Antibody design against a helical face of a NifU domain

A surface rich in carboxylates and hydroxyls poses a chemical problem: a binder must replace the water around them with suitable partners while finding enough nonpolar surface to bury. Such a site, formed mostly of helices, was addressed here on the nitrogen-fixing NifU domain-containing protein from Porphyromonas. All structures and binding effects below were computed, and only experiments could confirm them.

Target sequence: MTDLSSRVDEITTIISSYVRPQLQAHGGDIALLRVAGEQVFVKVSGSCQACPSLSSTIREVVQETLRGELGLPTLMVTVDDSVSDELIAEALRIIRK

Starting antibody Fv: VH: EVQLVESGGGLVQPGGSLRLSCAASGYTFETYYVHWVRQAPGKGLEWIGGINPKLGNAIFSPKFKGRFTISADTSKNTAYLQMNSLRAEDTAVYYCARASFRRGEAYWGQGTLVTVSS VL: DIQMTQSPSSLSASVGDRVTITCRASSSVSSILVHWYQQKPGKAPKLLIYSNTNLVSGVPSRFSGSRSGTDFTLTISSLQPEDFATYYCQQIYDYFTFGQGTKVEIK

Numbering runs sequentially along each chain. Antibody residues are labelled heavy or light, and unlabelled residues belong to the target. At the outset, the light chain lay along D9 to S17, both chains met at Y18, and the heavy chain reached across to V61, E64 and L70. Each round altered the running best, which was replaced only when a variant improved on it.

The first round tested heavy N52R + heavy L55I in CDR-H2, where the asparagine grazed T65 and the leucine rested on V61. The pair was predicted to be harmful. The arginine lay against E64 and T65 and hydrogen-bonded to the E64 backbone, while the isoleucine kept V61 and added a backbone hydrogen bond to S55. These added contacts did not explain the decline.

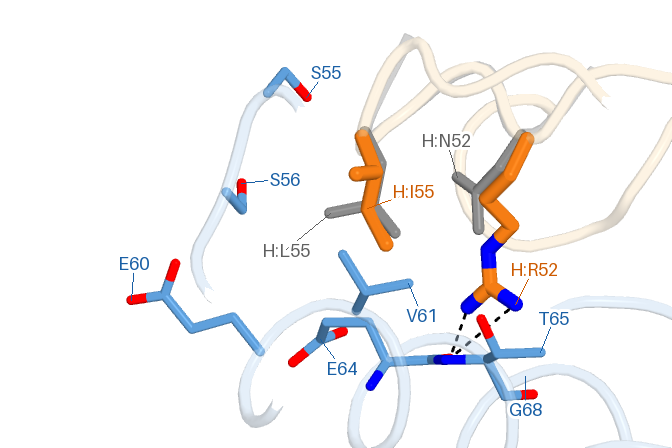
Heavy N52R + heavy L55I near S55, V61, E64 and T65, with old side chains in gray, new ones in orange and target residues in blue. These views use one predicted model apiece and draw its polar contacts as dashes; only those that persist from model to model count as bonds in the text.

Round 2 combined heavy Y33F + light F96W. Both original rings touched Y18, and light F96 also met S17. The prediction was strongly harmful. Heavy F33 stayed on Y18, but the tryptophan only brushed it, and light Y93 lost a backbone hydrogen bond to S17. The larger indole may have fitted poorly, although the missing hydroxyl could also have mattered.

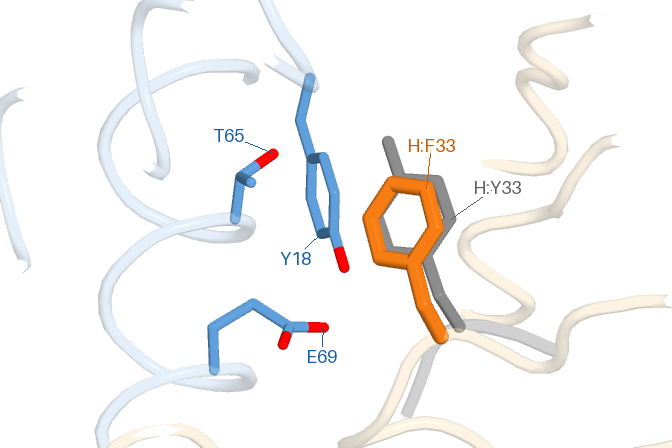
Heavy Y33F beside Y18, T65 and E69.

In round 3, heavy Y33M + light Y93R replaced the tyrosine on Y18 and another that covered T13 and S16 while its backbone bonded to S16 and S17. This was predicted to be harmful. Both replacements stayed in contact, the arginine hydrogen-bonding to S16, but heavy H35 and heavy I59 lost Y18. The enclosure around that ring had apparently loosened.

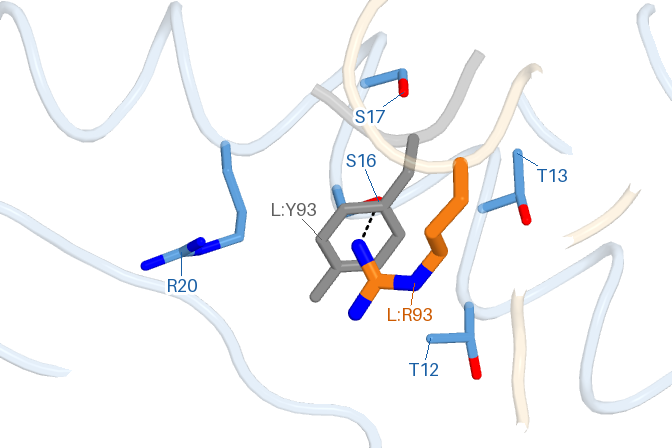
Light Y93R with T13, S16, S17 and R20.

Heavy Y33V + heavy R102H, in round 4, altered the same Y18 contact and a CDR-H3 arginine lying on L70 and G71. The combination was predicted to be harmless, though it offered no gain and was not kept. Valine still reached Y18, and histidine retained G71 and formed a main-chain hydrogen bond with E69. Either both were tolerated or their effects cancelled.

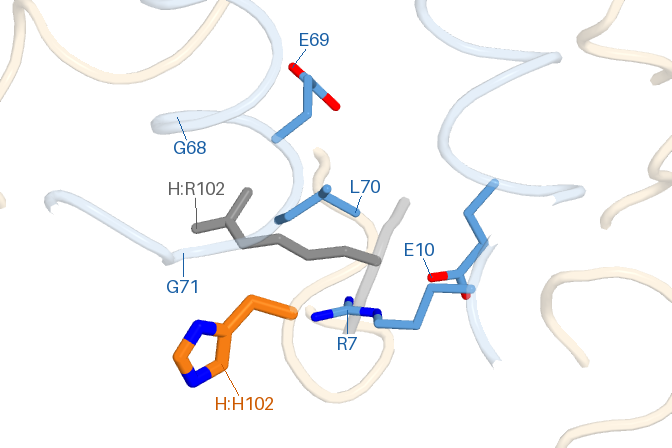
Heavy R102H near E69, L70 and G71.

Round 5 introduced heavy H35V + heavy R102S + light D94Y. The histidine had touched and hydrogen-bonded to Y18, the arginine had covered L70 and G71, and the aspartate had skimmed S17. The set was predicted to be severely harmful, and the antibody could not be placed reliably. Valine cannot supply the histidine's hydrogen bond, a plausible but unisolated cause.

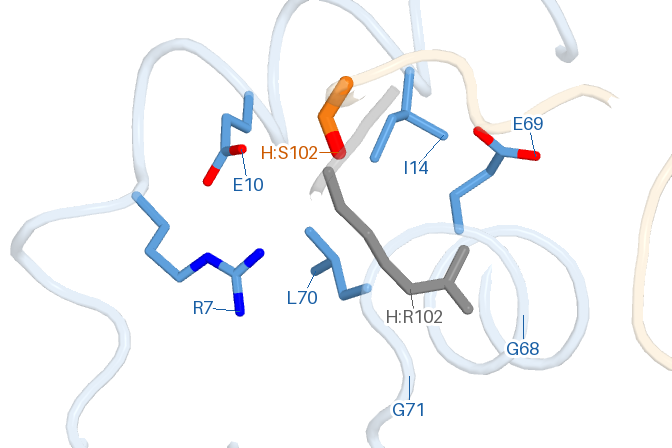
Heavy R102S, laid onto the earlier design's pose, near E69, L70 and G71.

Round 6 tried heavy R102K + light I92V, replacing the arginine on L70 and G71 and an isoleucine that touched T13 and bonded through its backbone to S17. Predicted to be helpful, the pair became the running best. Valine preserved the isoleucine's contacts, and lysine kept L70 and G71 while adding a main-chain hydrogen bond with E69. Histidine had made that bond without a net gain, so the bond alone was an incomplete explanation.

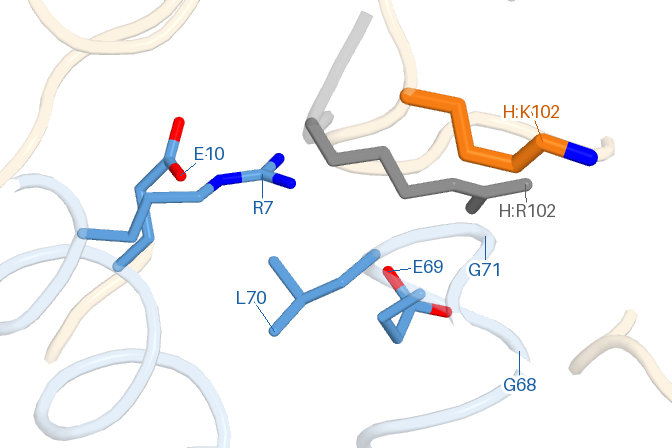
Heavy R102K alongside E69, L70 and G71.

Round 7 paired heavy Y32F + heavy F101K. The tyrosine rested on G68, while the phenylalanine lay among E10, T13, I14 and E69, its main chain bonded to that of E69. The predicted effect was very harmful. Heavy F32 kept G68, but heavy K101 met only E69 and L70, and the flanking heavy S100 and heavy K102 lost their E69 contacts. Despite the nearby acids, this spot probably needed a ring to bridge the helices more than a positive charge.

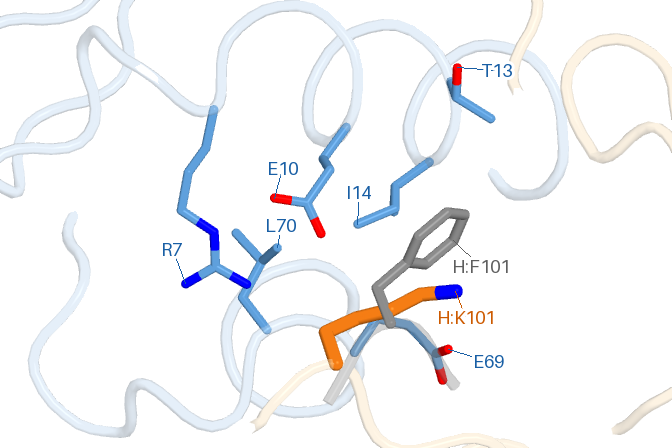
Heavy F101K among E10, T13, I14, E69 and L70.

In round 8, heavy Y33V + light Y93F changed the tyrosine now touching Y18 and T65 and the one lying along T13, S16 and S17. Together they were predicted to be highly harmful. Valine met Y18, G68 and E69, phenylalanine kept most of its predecessor's contacts but lost a backbone bond to S17, and heavy S100 left E69. The valine's earlier tolerance cast suspicion on the light-chain substitution, though the background had since changed.

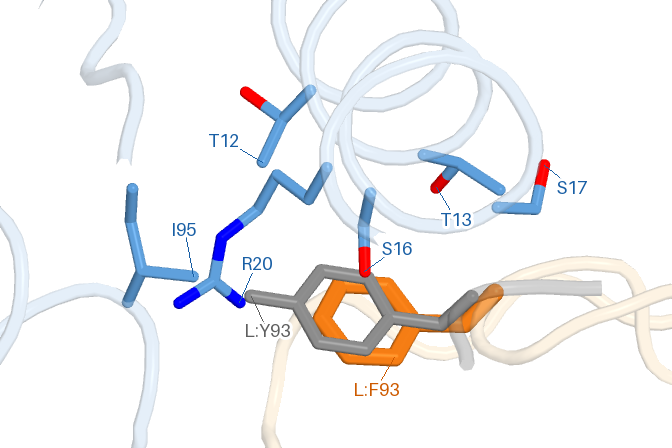
Light Y93F next to T13, S16 and S17.

Round 9 replaced the same tyrosines and an asparagine at the fringe of Q22, S55 and V61, through heavy Y33L + heavy N57H + light Y93K. A very harmful effect was predicted, with no dependable binding geometry. Losing both aromatic faces may have removed too much packing surface, but there were no contacts with which to check this.

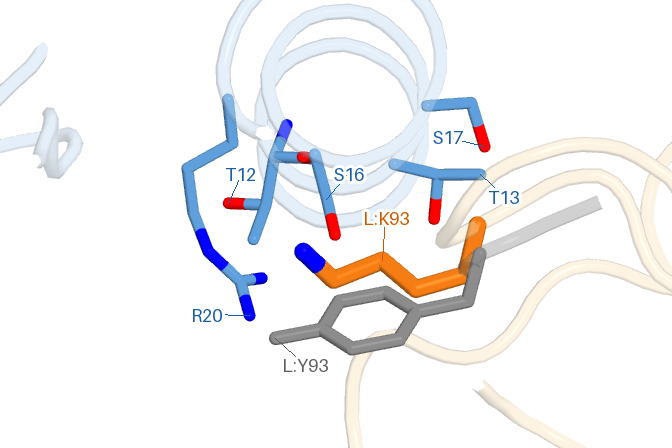
Light Y93K, laid onto the earlier design's pose, near T13, S16 and S17.

Round 10 brought heavy N57A + light L33Q + light F96Y. Besides that marginal asparagine, it changed a leucine spread over D9, E10 and T13 and the phenylalanine against S17 and Y18. This was predicted to be severely harmful, leaving the placement uncertain. Both light-chain substitutions put polar groups into nonpolar packing positions, where they may have lacked partners.

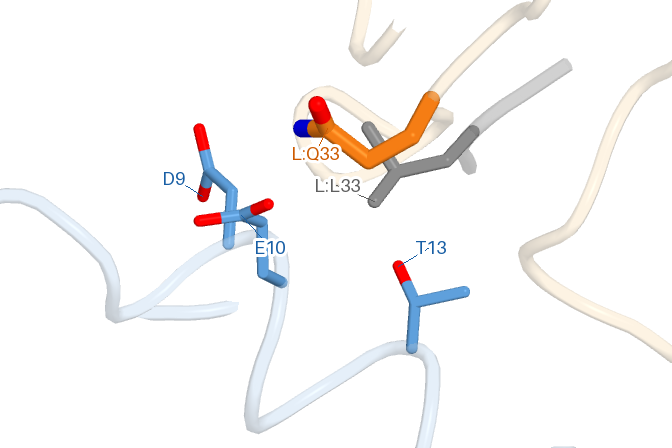
Light L33Q with D9, E10 and T13.

Heavy N57K + light F96Y followed in round 11, again altering the asparagine near Q22 and the ring against S17 and Y18. The prediction was again very harmful, and no credible complex emerged. The recurring tyrosine suggested little room for a hydroxyl, consistent with the tryptophan result, but heavy N57 had changed on both occasions too.

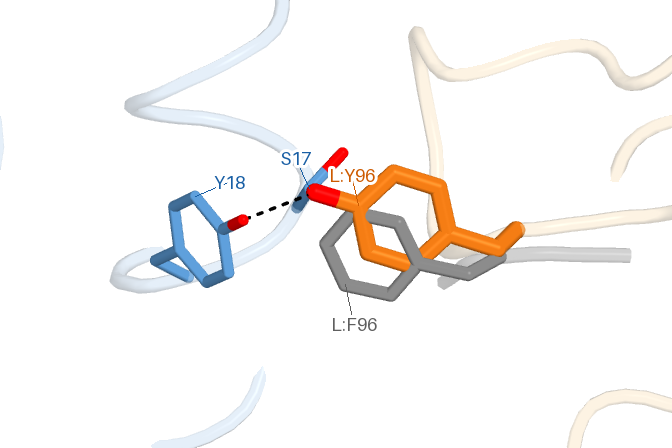
Light F96Y beside S17 and Y18.

Round 12 tested light S31F + light Y50W + light D94L. The serine hydrogen-bonded to D9, touched T12 and made a backbone bond to T13; the framework tyrosine only grazed E10, and the aspartate S17. These were predicted to be harmful. Phenylalanine covered D9 and T12 but gave up the D9 hydrogen bond, and the other replacements stayed peripheral. Heavy F101 lost E10 and E69, suggesting that the added bulk had shifted the interface.

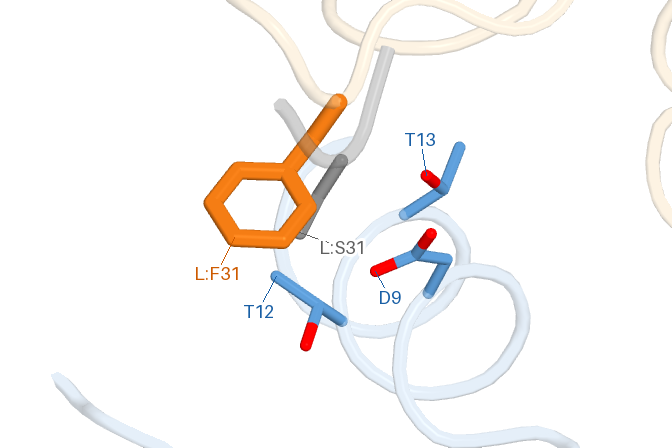
Light S31F near D9, T12 and T13.

Round 13, heavy Y33G + light Y95A, removed the ring on Y18 and T65 and a tyrosine that touched P21 and bonded through its backbone to S17. The pair was predicted to be strongly harmful. Glycine made only a backbone hydrogen bond to E69, and alanine had no lasting contact. A gap left beside Y18 was one likely cost.

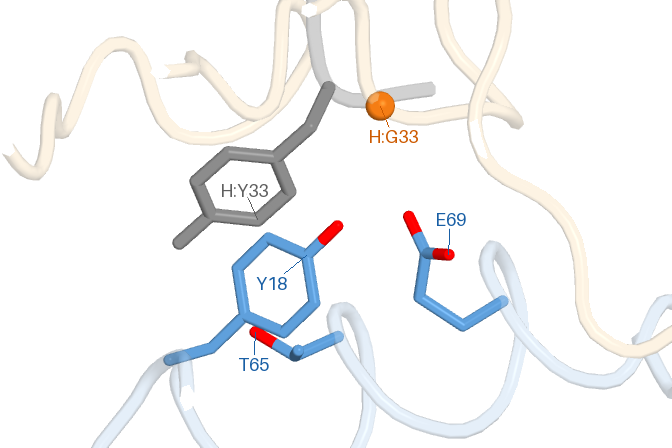
Heavy Y33G with Y18, T65 and E69.

In round 14, heavy Y33R + light Y93M exchanged the tyrosines on Y18 and T65 and on T13, S16 and S17 for flexible side chains. The predicted outcome was very harmful, with the binding mode unresolved. Every replacement of light Y93 had accompanied a decline, hinting that its phenol ring suited this surface, although heavy Y33 had always changed with it.

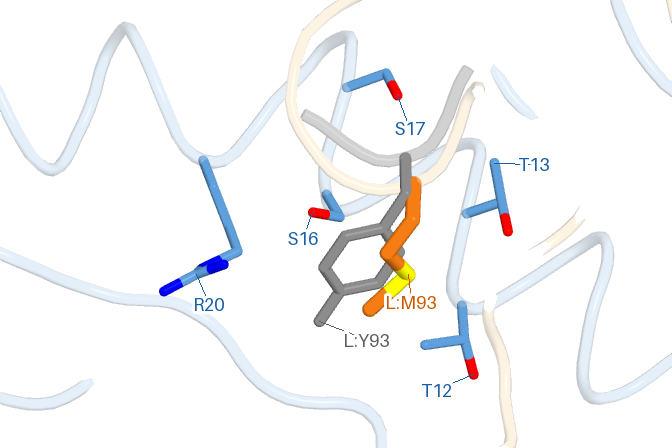
Light Y93M beside T13, S16 and S17.

Round 15 combined heavy N52L + light Y95G. The asparagine by then had no persistent contact, and the tyrosine still engaged S17 and P21. The variant was predicted to be helpful and became the running best. Leucine settled against E64, heavy K54 also packed there, and heavy Y33 gained a hydrogen bond to T65. Glycine merely skimmed S17, while light S51 lost a hydrogen bond to E10 and light Y93 one to S17. Closer heavy-chain packing perhaps outweighed these losses, which also pointed to the heavy-chain glycine as the greater liability in round 13.

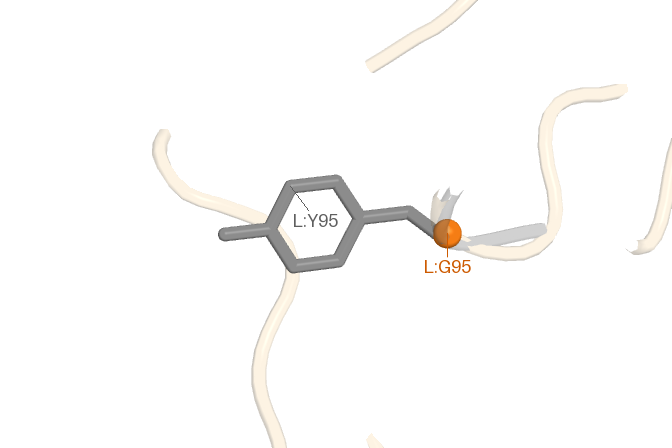
Light Y95G, with the old binder laid onto the new pose and no target residue close enough to be drawn.

Round 16 made heavy I59T + light L33T, replacing an isoleucine on Y18 and Q22 and the leucine across D9, E10 and T13. It was predicted to be highly harmful. Heavy T59 hydrogen-bonded to the Y18 backbone and touched P21, while light T33 met and hydrogen-bonded to T13 alone. Light Y93 regained its S17 bond, but heavy Y33 lost its bond to T65. The new polar contacts seemingly could not repay the lost nonpolar coverage.

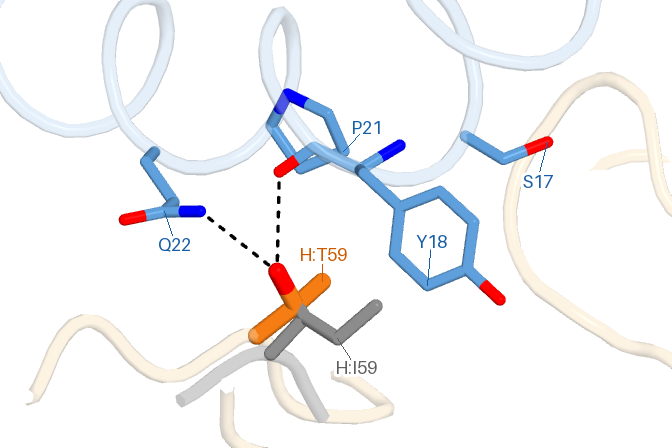
Heavy I59T near Y18, P21 and Q22.

Round 17 tested heavy Y33W + heavy A58T + heavy R103E. The tyrosine touched Y18 and T65 and hydrogen-bonded to the latter, the alanine brushed Q22, and the arginine had no stable contact. The prediction was helpful, and all three were carried forward. Tryptophan kept the tyrosine's interactions, threonine remained marginal, glutamate made no steady contact, and light S51 recovered its hydrogen bond to E10. An indole offers a broader face while still donating a hydrogen bond, which may have helped, but its contribution was not isolated.

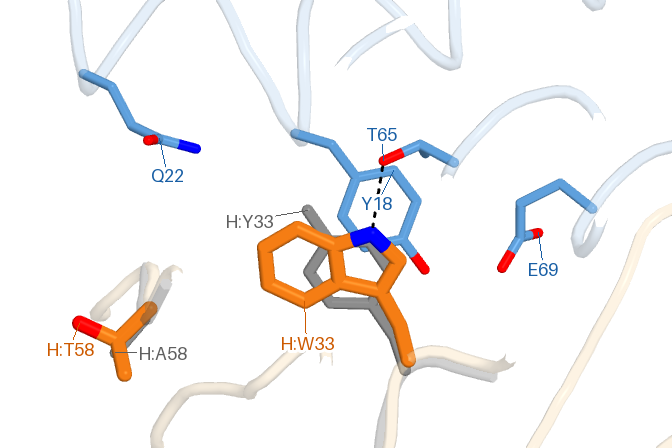
Heavy Y33W + heavy A58T near Y18, Q22, T65 and E69.

Round 18 applied heavy S100L + light G95L to a serine against E69 and the glycine at the edge of S17. The pair was predicted to be harmless but no improvement, and the running best stood. Heavy L100 kept E69, and light L95 restored the P21 contact and backbone bond to S17. Heavy K102 also reached L70, and light Y93 regained its S17 bond. Why these additions brought no benefit was unclear.

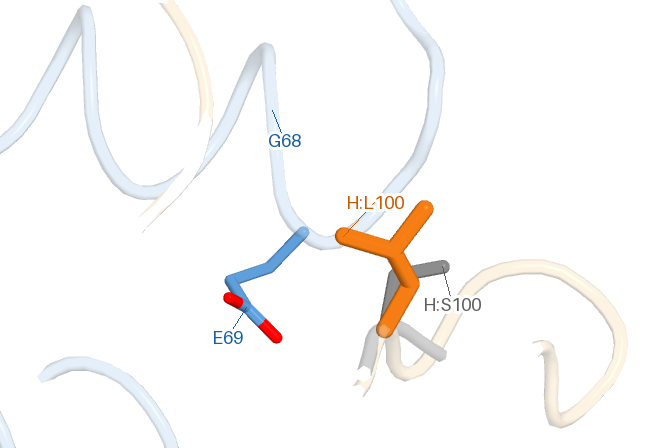
Heavy S100L beside G68 and E69.

The best design overall was that of round 17, carrying heavy Y33W + N52L + A58T + R102K + R103E and light I92V + Y95G. It was predicted to be far better than the start, with a confidently modelled interface.

Final antibody Fv: VH: EVQLVESGGGLVQPGGSLRLSCAASGYTFETYWVHWVRQAPGKGLEWIGGILPKLGNTIFSPKFKGRFTISADTSKNTAYLQMNSLRAEDTAVYYCARASFKEGEAYWGQGTLVTVSS VL: DIQMTQSPSSLSASVGDRVTITCRASSSVSSILVHWYQQKPGKAPKLLIYSNTNLVSGVPSRFSGSRSGTDFTLTISSLQPEDFATYYCQQVYDGFTFGQGTKVEIK

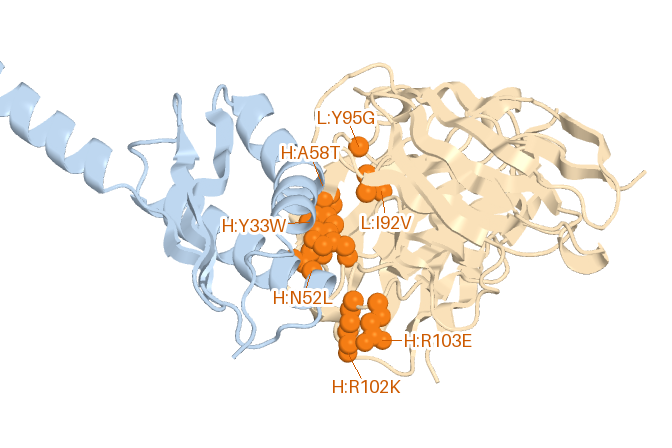
The whole final complex, with the target in pale blue, the binder in pale orange and side chains that differ from the start as orange spheres.

Although substitutions were never tested singly, the predictions favored enclosing Y18 with a hydrogen-bonding histidine at heavy 35, isoleucine at heavy 59, phenylalanine at light 96 and a large aromatic at heavy 33 that could also bond to T65. They favored phenylalanine at heavy 101 among E10, I14 and E69, followed by lysine bonded to the E69 main chain. Along T13 to S17, the preferred residues were leucine at light 33, valine at light 92 and tyrosine at light 93, the last two anchored by backbone hydrogen bonds. Near V61 and E64, leucines at heavy 52 and 55 accompanied a salt bridge from heavy K54, while heavy N57 bonded to Q22. Light 95 tolerated very different sizes. The predictions argued against polar replacements for the nonpolar packing residues, extra bulk at light 31 or 96, and stripping the side chain from heavy 33. On this acidic face, neither added positive charge nor additional contacts reliably improved predicted binding.